# Nanobody recognition of a bacterial DUF4440 domain-containing protein

The site on this bacterial DUF4440 domain-containing protein mixes exposed hydrophobic side chains with backbone groups, glutamines and an arginine. A nanobody must cover the nonpolar surface while compensating any polar groups it removes from water. All structures and binding outcomes here come from computation, not experiment.

Target sequence: MIEEERIREAERARLRALVSADIVTAQRHHAPDFQLITPIGVVLSREQYLGAIAARQLRYLSWEPEEIAVRAYGSAAVIRYRSQLEVIFGGHHVPLSGYWHTDSYEYQDDRWVAVWSQATAVNREFG

Starting nanobody: EVQLLESGGGLVQPGGSLRLSCAASGRAFDLYGIGWFRQAPGKGREFVATILGTNGPAYYGDSVKGRFTISRDNSKNTAYLQMNSLRAEDTAVYYCAAIGPFGDSISDAGEYHYWGQGTQVTVSS

Numbering is sequential along each chain and follows no antibody scheme. Mutations are always in the binder, and each trial is compared with the baseline, the best design so far.

## CDR3 and the neighbouring loops

In trial 1, P101N+I106M ranks far lower than the starting design. Binder P101 originally rests on target T38, V42 and F89, with a backbone hydrogen bond to T38, while binder I106 touches target I40. The variant cannot be placed reliably on the target. Losing the rigid, nonpolar proline may disturb CDR3, but neither mutation is tested alone.

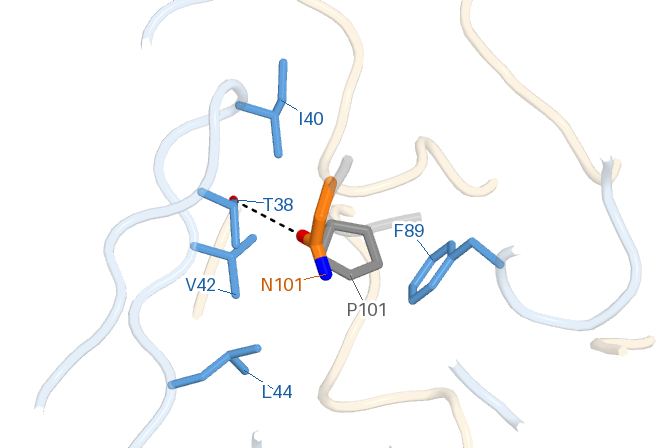
P101N beside target T38, V42 and F89, with the old side chain gray, the new one orange and target residues blue. The close-ups each come from a single predicted structure, whose polar contacts are dashed; the text counts only contacts that most of the models share.

Trial 2, D104T, leaves predicted binding essentially unchanged. The aspartate forms a salt bridge with target R124, whereas threonine lies against target A121. The charge pair thus appears dispensable, perhaps because its attraction barely repays the cost of shedding water. The starting design remains the baseline.

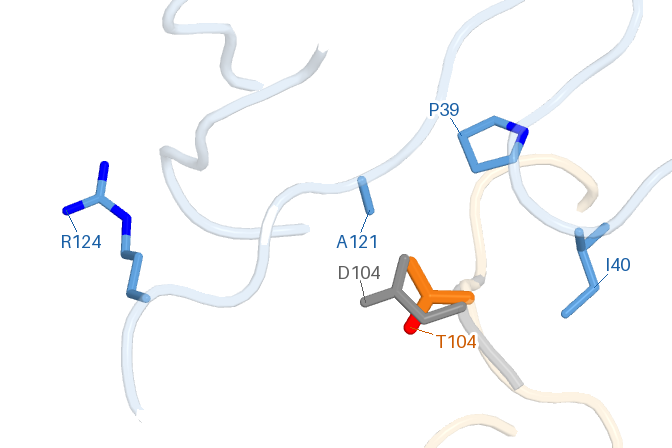
D104T with target P39, I40, A121 and R124.

With L31M+G103M in trial 3, computed binding goes up. In CDR1, M31 retains leucine's contact with target F89 and exchanges target Q48 for L44 and A52. In CDR3, M103 reaches target V94, where glycine only skimmed the surface. Both flexible side chains plausibly cover more nonpolar area, although their contributions cannot be separated. Both are carried forward.

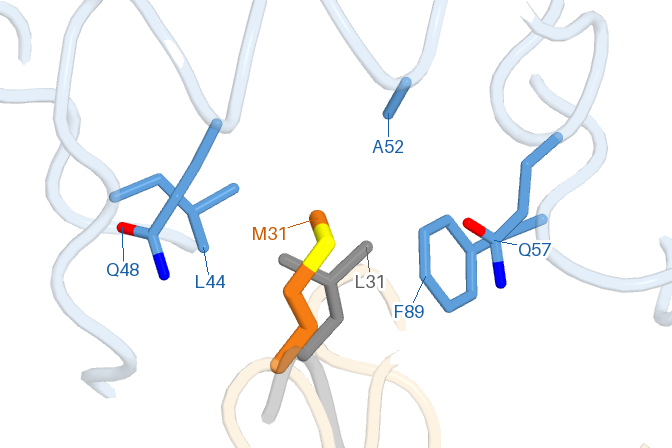
L31M among target L44, Q48, A52 and F89.

F102Y, in trial 4, ranks about level with the baseline. Phenylalanine sits among target L36, T38, L44, Y49, L58 and F89. Tyrosine keeps L58 but shifts toward target P39, V87 and Y60, hydrogen bonding to the last. The new interactions seem only to offset those surrendered, and binder F102 stays.

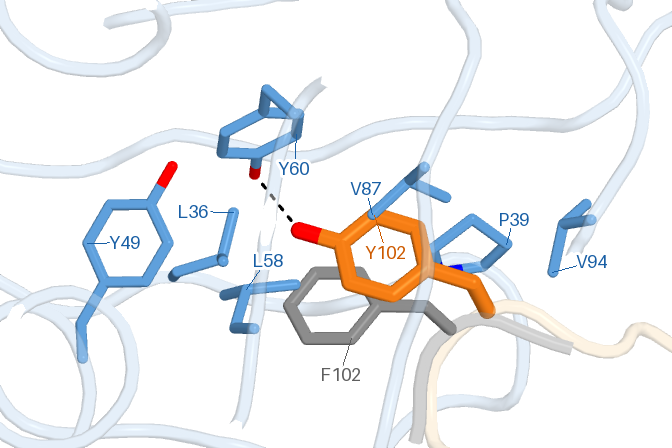
F102Y with target L36, P39, Y49, L58, Y60 and V87.

Trial 5 combines L52K+Y59F+D104E, and predicted binding is reduced. In CDR2, K52 hydrogen bonds to the target I40 backbone but loses leucine's contact with target V42, while F59 has no stable partner. E104 preserves a hydrogen bond to target Y99 without the salt bridge to target R124. Since D104T lost that bridge harmlessly, placing a charged lysine against nonpolar surface is a plausible, unproven cause. The set is dropped.

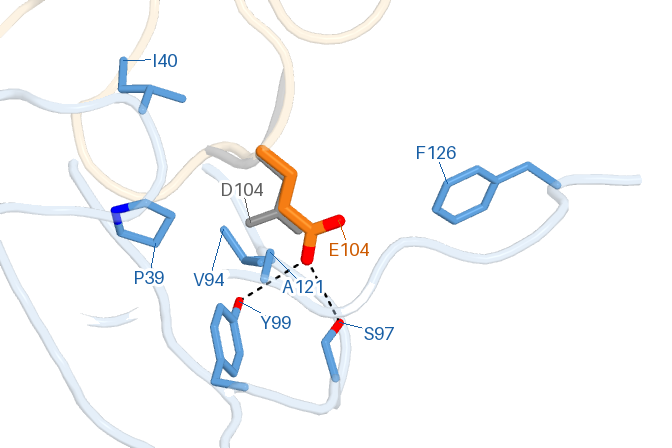
D104E near target P39, I40, Y99 and A121.

For R27M+Y59I+G100W in trial 6, the predicted effect is strongly negative, and the baseline stands. The original residues only graze the target, with binder G100 near target I40 and F89. No dependable bound arrangement emerges for the variant, so contacts cannot explain the result. Tryptophan may crowd the interface or prevent a backbone conformation that glycine allows.

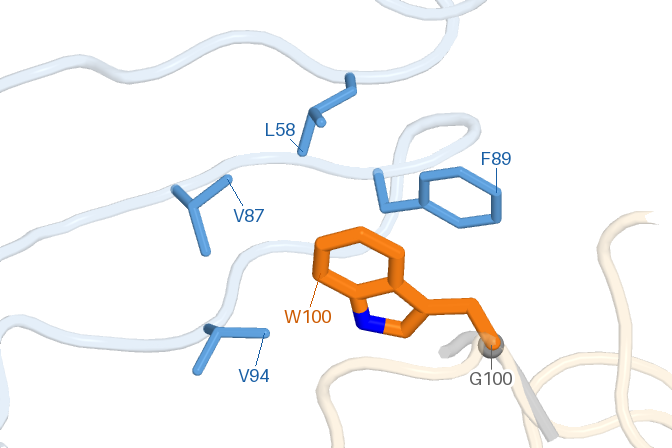
G100W with target L58, V87, F89 and V94.

## CDR1 and the contacts around target I40

The A28F variant of trial 7 is predicted to bind more tightly. Alanine scarcely reaches target Q57, whereas phenylalanine lies against both Q57 and target A52. Binder Y32 also gains a hydrogen bond to Q57, and binder F102 moves from target L44 toward P39 and V87. The added ring probably fills open space beside the target helix, and it joins the baseline.

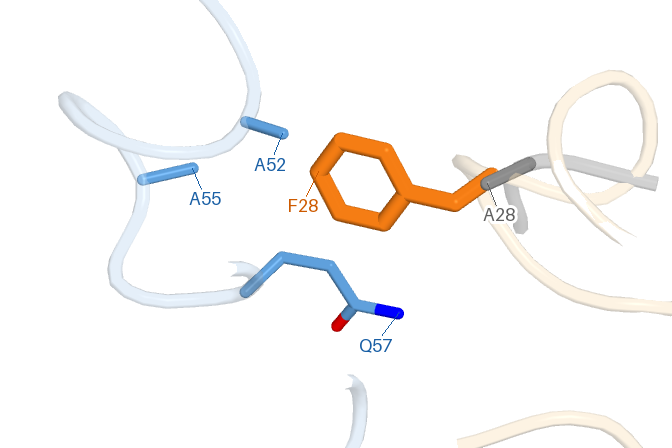
A28F beside target A52, A55 and Q57.

Trial 8 introduces I106P, with little change in computed binding. Proline touches target I40 just as isoleucine does, suggesting that a compact nonpolar side chain suffices at this CDR3 position. The baseline keeps isoleucine.

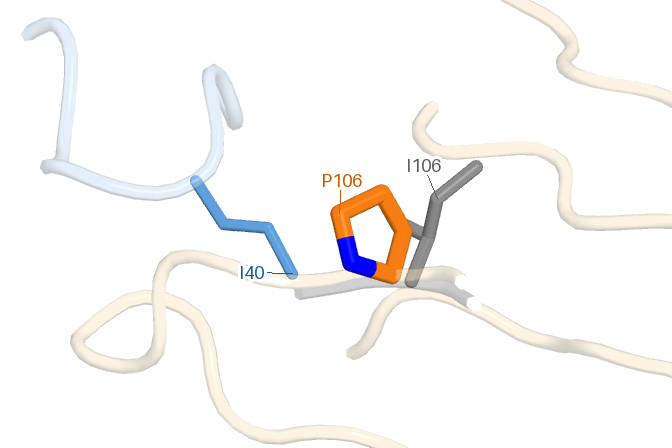
I106P next to target I40.

In trial 9, F28T+M31L+H113G ranks lower and is not retained. T28 hydrogen bonds to target Q57 but gives up the ring's packing, and binder Y32 loses its own bond to Q57. L31 returns to target Q48 from L44 and A52, while G113 largely abandons target H92. Thinner packing across these sites could account for the decline.

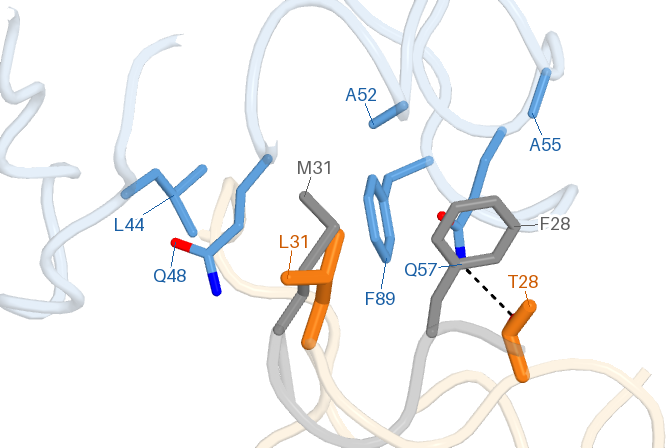
M31L and F28T with target L44, Q48, A52, Q57 and F89.

F28W+Y32F+I99L, in trial 10, reduces predicted binding. W28 adds target A55 to its contacts, and L99 still touches target I40. F32 remains on target F89 but, lacking a hydroxyl, loses the hydrogen bond to target Q57. That loss may contribute, as may the packing forfeited by binder P101 and F102. None of the mutations is kept.

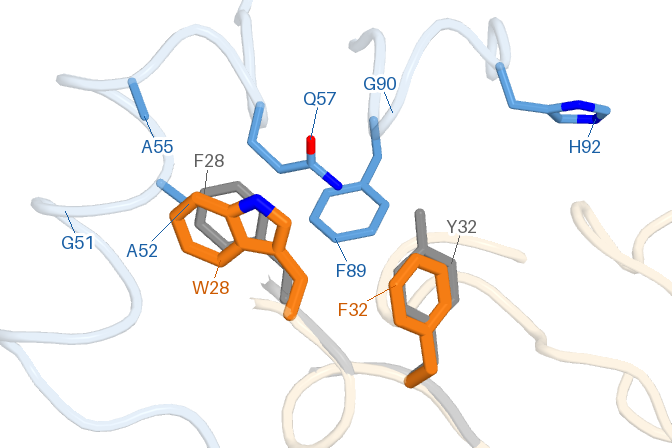
F28W and Y32F with target A52, A55, Q57 and F89.

Trial 11 tests L52G+M103N+Y114Q, and predicted binding is about unchanged. G52 largely vacates target I40, G41 and V42, N103 loses a backbone hydrogen bond to I40, and Q114 loses tyrosine's bond to the target G90 backbone. New contacts may compensate, including binder P57 against target G41 and a hydrogen bond from the binder F102 backbone to target Y99. The baseline stays as it is.

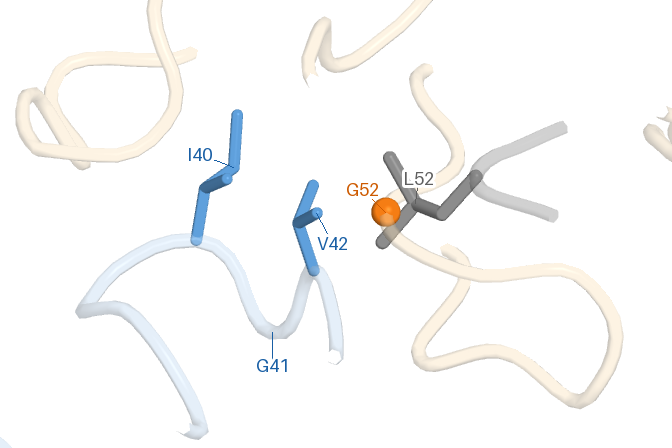
L52G beside target I40, G41 and V42.

## The rim and centre of the interface

In trial 12, I34M+D104T+H113Q ranks higher and becomes the baseline. Binder position 34 has no lasting target contact before or after. T104 replaces the salt bridge to target R124 with packing, and Q113 stays against target H92 without histidine's hydrogen bond. These contacts do not explain the gain. D104T alone was neutral on an earlier baseline, so the other mutations or the combination may matter.

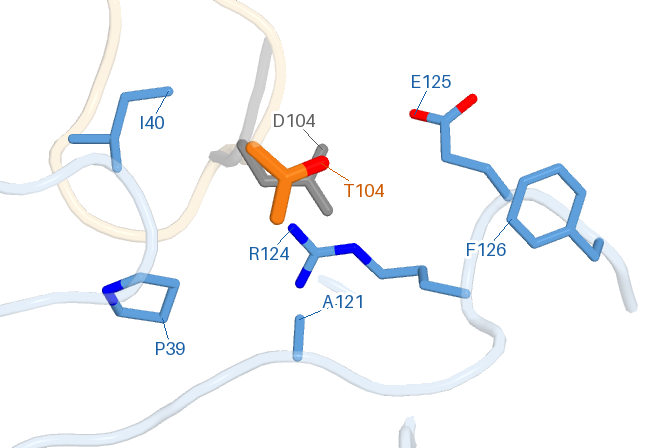
D104T with target A121, R124, E125 and F126.

With Y32F+G33W+L52V in trial 13, computed binding goes down sharply. W33 contacts target I40 and hydrogen bonds to its backbone, but binder P101 loses its own backbone bond there. F32 gives up the bond to target Q57, and V52 retreats from target I40 and G41. Tryptophan may displace the neighbouring loops, compounding the other losses. The set is discarded.

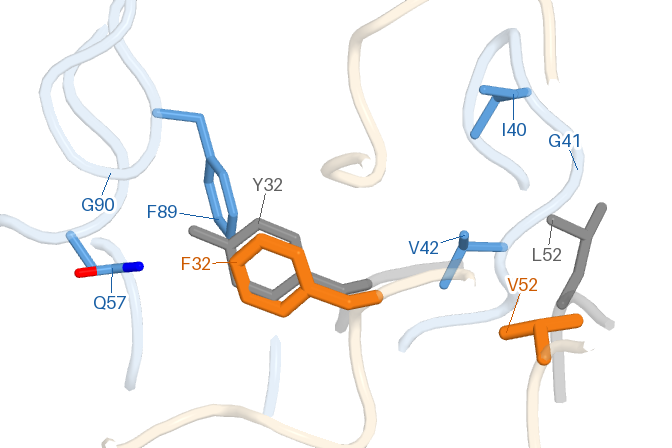
Y32F and L52V with target I40, G41, V42, Q57 and F89.

Trial 14, D30W+E111D, has a negative predicted effect and is not adopted. W30 lies against target L44 and Q48 in place of aspartate's hydrogen bond to Q48. Binder position 111 makes no consistent contact in either form, which points tentatively to position 30, where a small polar partner may suit the glutamine better.

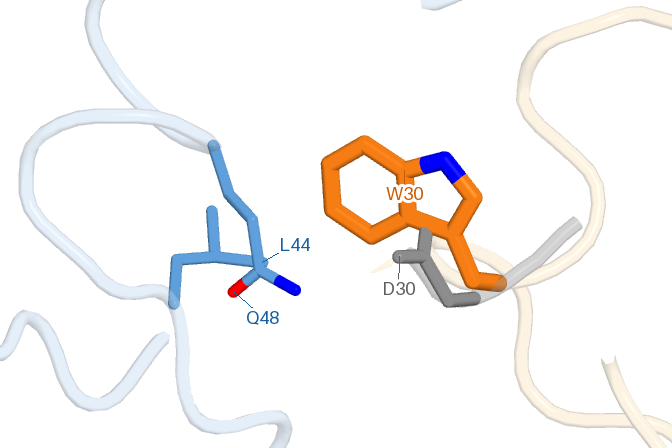
D30W beside target L44 and Q48.

The M103F variant of trial 15 is predicted to bind more weakly. Phenylalanine preserves the backbone hydrogen bond with target I40 and adds contact with target V94, which methionine no longer makes in this baseline. The contacts offer no clear cause, although a rigid ring may fit less easily than a flexible chain. Methionine stays.

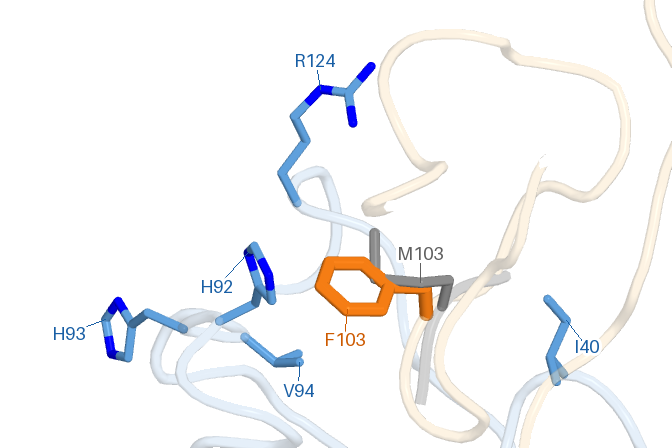
M103F with target I40, H92, V94 and R124.

In trial 16, F28Y+M31E ranks lower and is set aside. Y28 retains target Q57 and E31 retains target L44, but both lose target A52, and E31 also leaves target F89. A hydroxyl and a carboxylate are costly to remove from water, so they probably suit this largely nonpolar patch poorly.

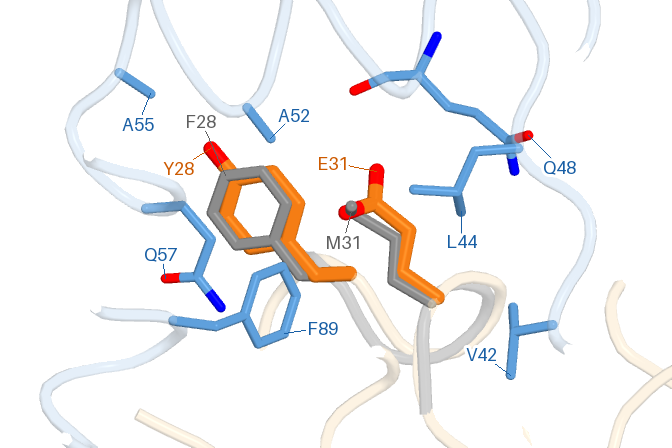
M31E and F28Y with target L44, A52, Q57 and F89.

D30Y+P101V, in trial 17, greatly reduces predicted binding and is not kept. Y30 contacts target L44 and Q48, hydrogen bonding to the Q48 backbone. V101 maintains the backbone bonds to target T38 and I40 but loses proline's contact with target F89. Proline's shape may therefore matter beyond those bonds, although an aromatic residue at position 30 also accompanied the decline in trial 14.

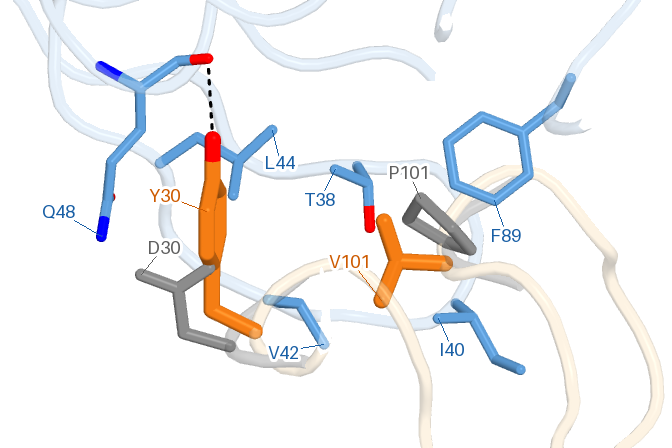
P101V and D30Y with target T38, I40, V42, L44, Q48 and F89.

## The whole interface

The best design is that of trial 12, carrying A28F+L31M+I34M+G103M+D104T+H113Q. It ranks far higher than the start, and its interface is predicted with confidence.

Final nanobody: EVQLLESGGGLVQPGGSLRLSCAASGRFFDMYGMGWFRQAPGKGREFVATILGTNGPAYYGDSVKGRFTISRDNSKNTAYLQMNSLRAEDTAVYYCAAIGPFMTSISDAGEYQYWGQGTQVTVSS

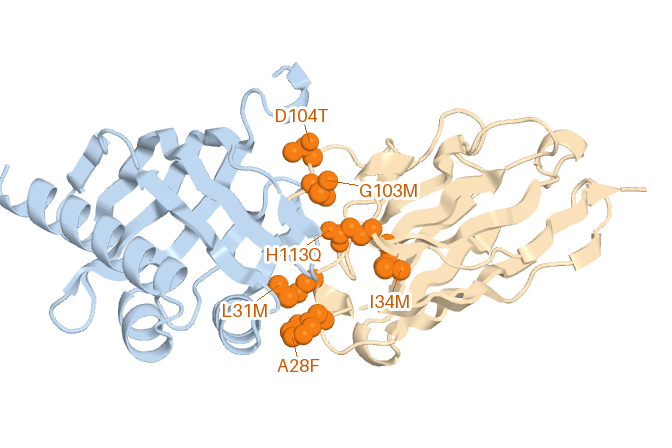
The final complex, with the target pale blue, the binder pale orange and side chains that differ from the start as orange spheres.

The predictions favor a nonpolar CDR3 centre secured by backbone hydrogen bonds. Binder P101 covers target T38, V42 and F89, and an aromatic residue at 102, phenylalanine or tyrosine, meets target L58 and V87. The backbones of binder P101 and M103 bond to target I40, which binder L52, I99 and I106 surround. Methionine is preferred to phenylalanine at 103, while 104 needs no charge and glutamine serves at 113.

In CDR1, the favored pattern is phenylalanine at 28 and methionine at 31 against target A52, with binder D30 and Y32 hydrogen bonding to target Q48 and Q57, respectively. The predictions discourage replacing binder P101, removing the Y32 hydroxyl, introducing charge at 31 or 52, and placing large aromatics at 30, 33 or 100. Those cautions all come from combined mutations, so the share of each position remains an inference.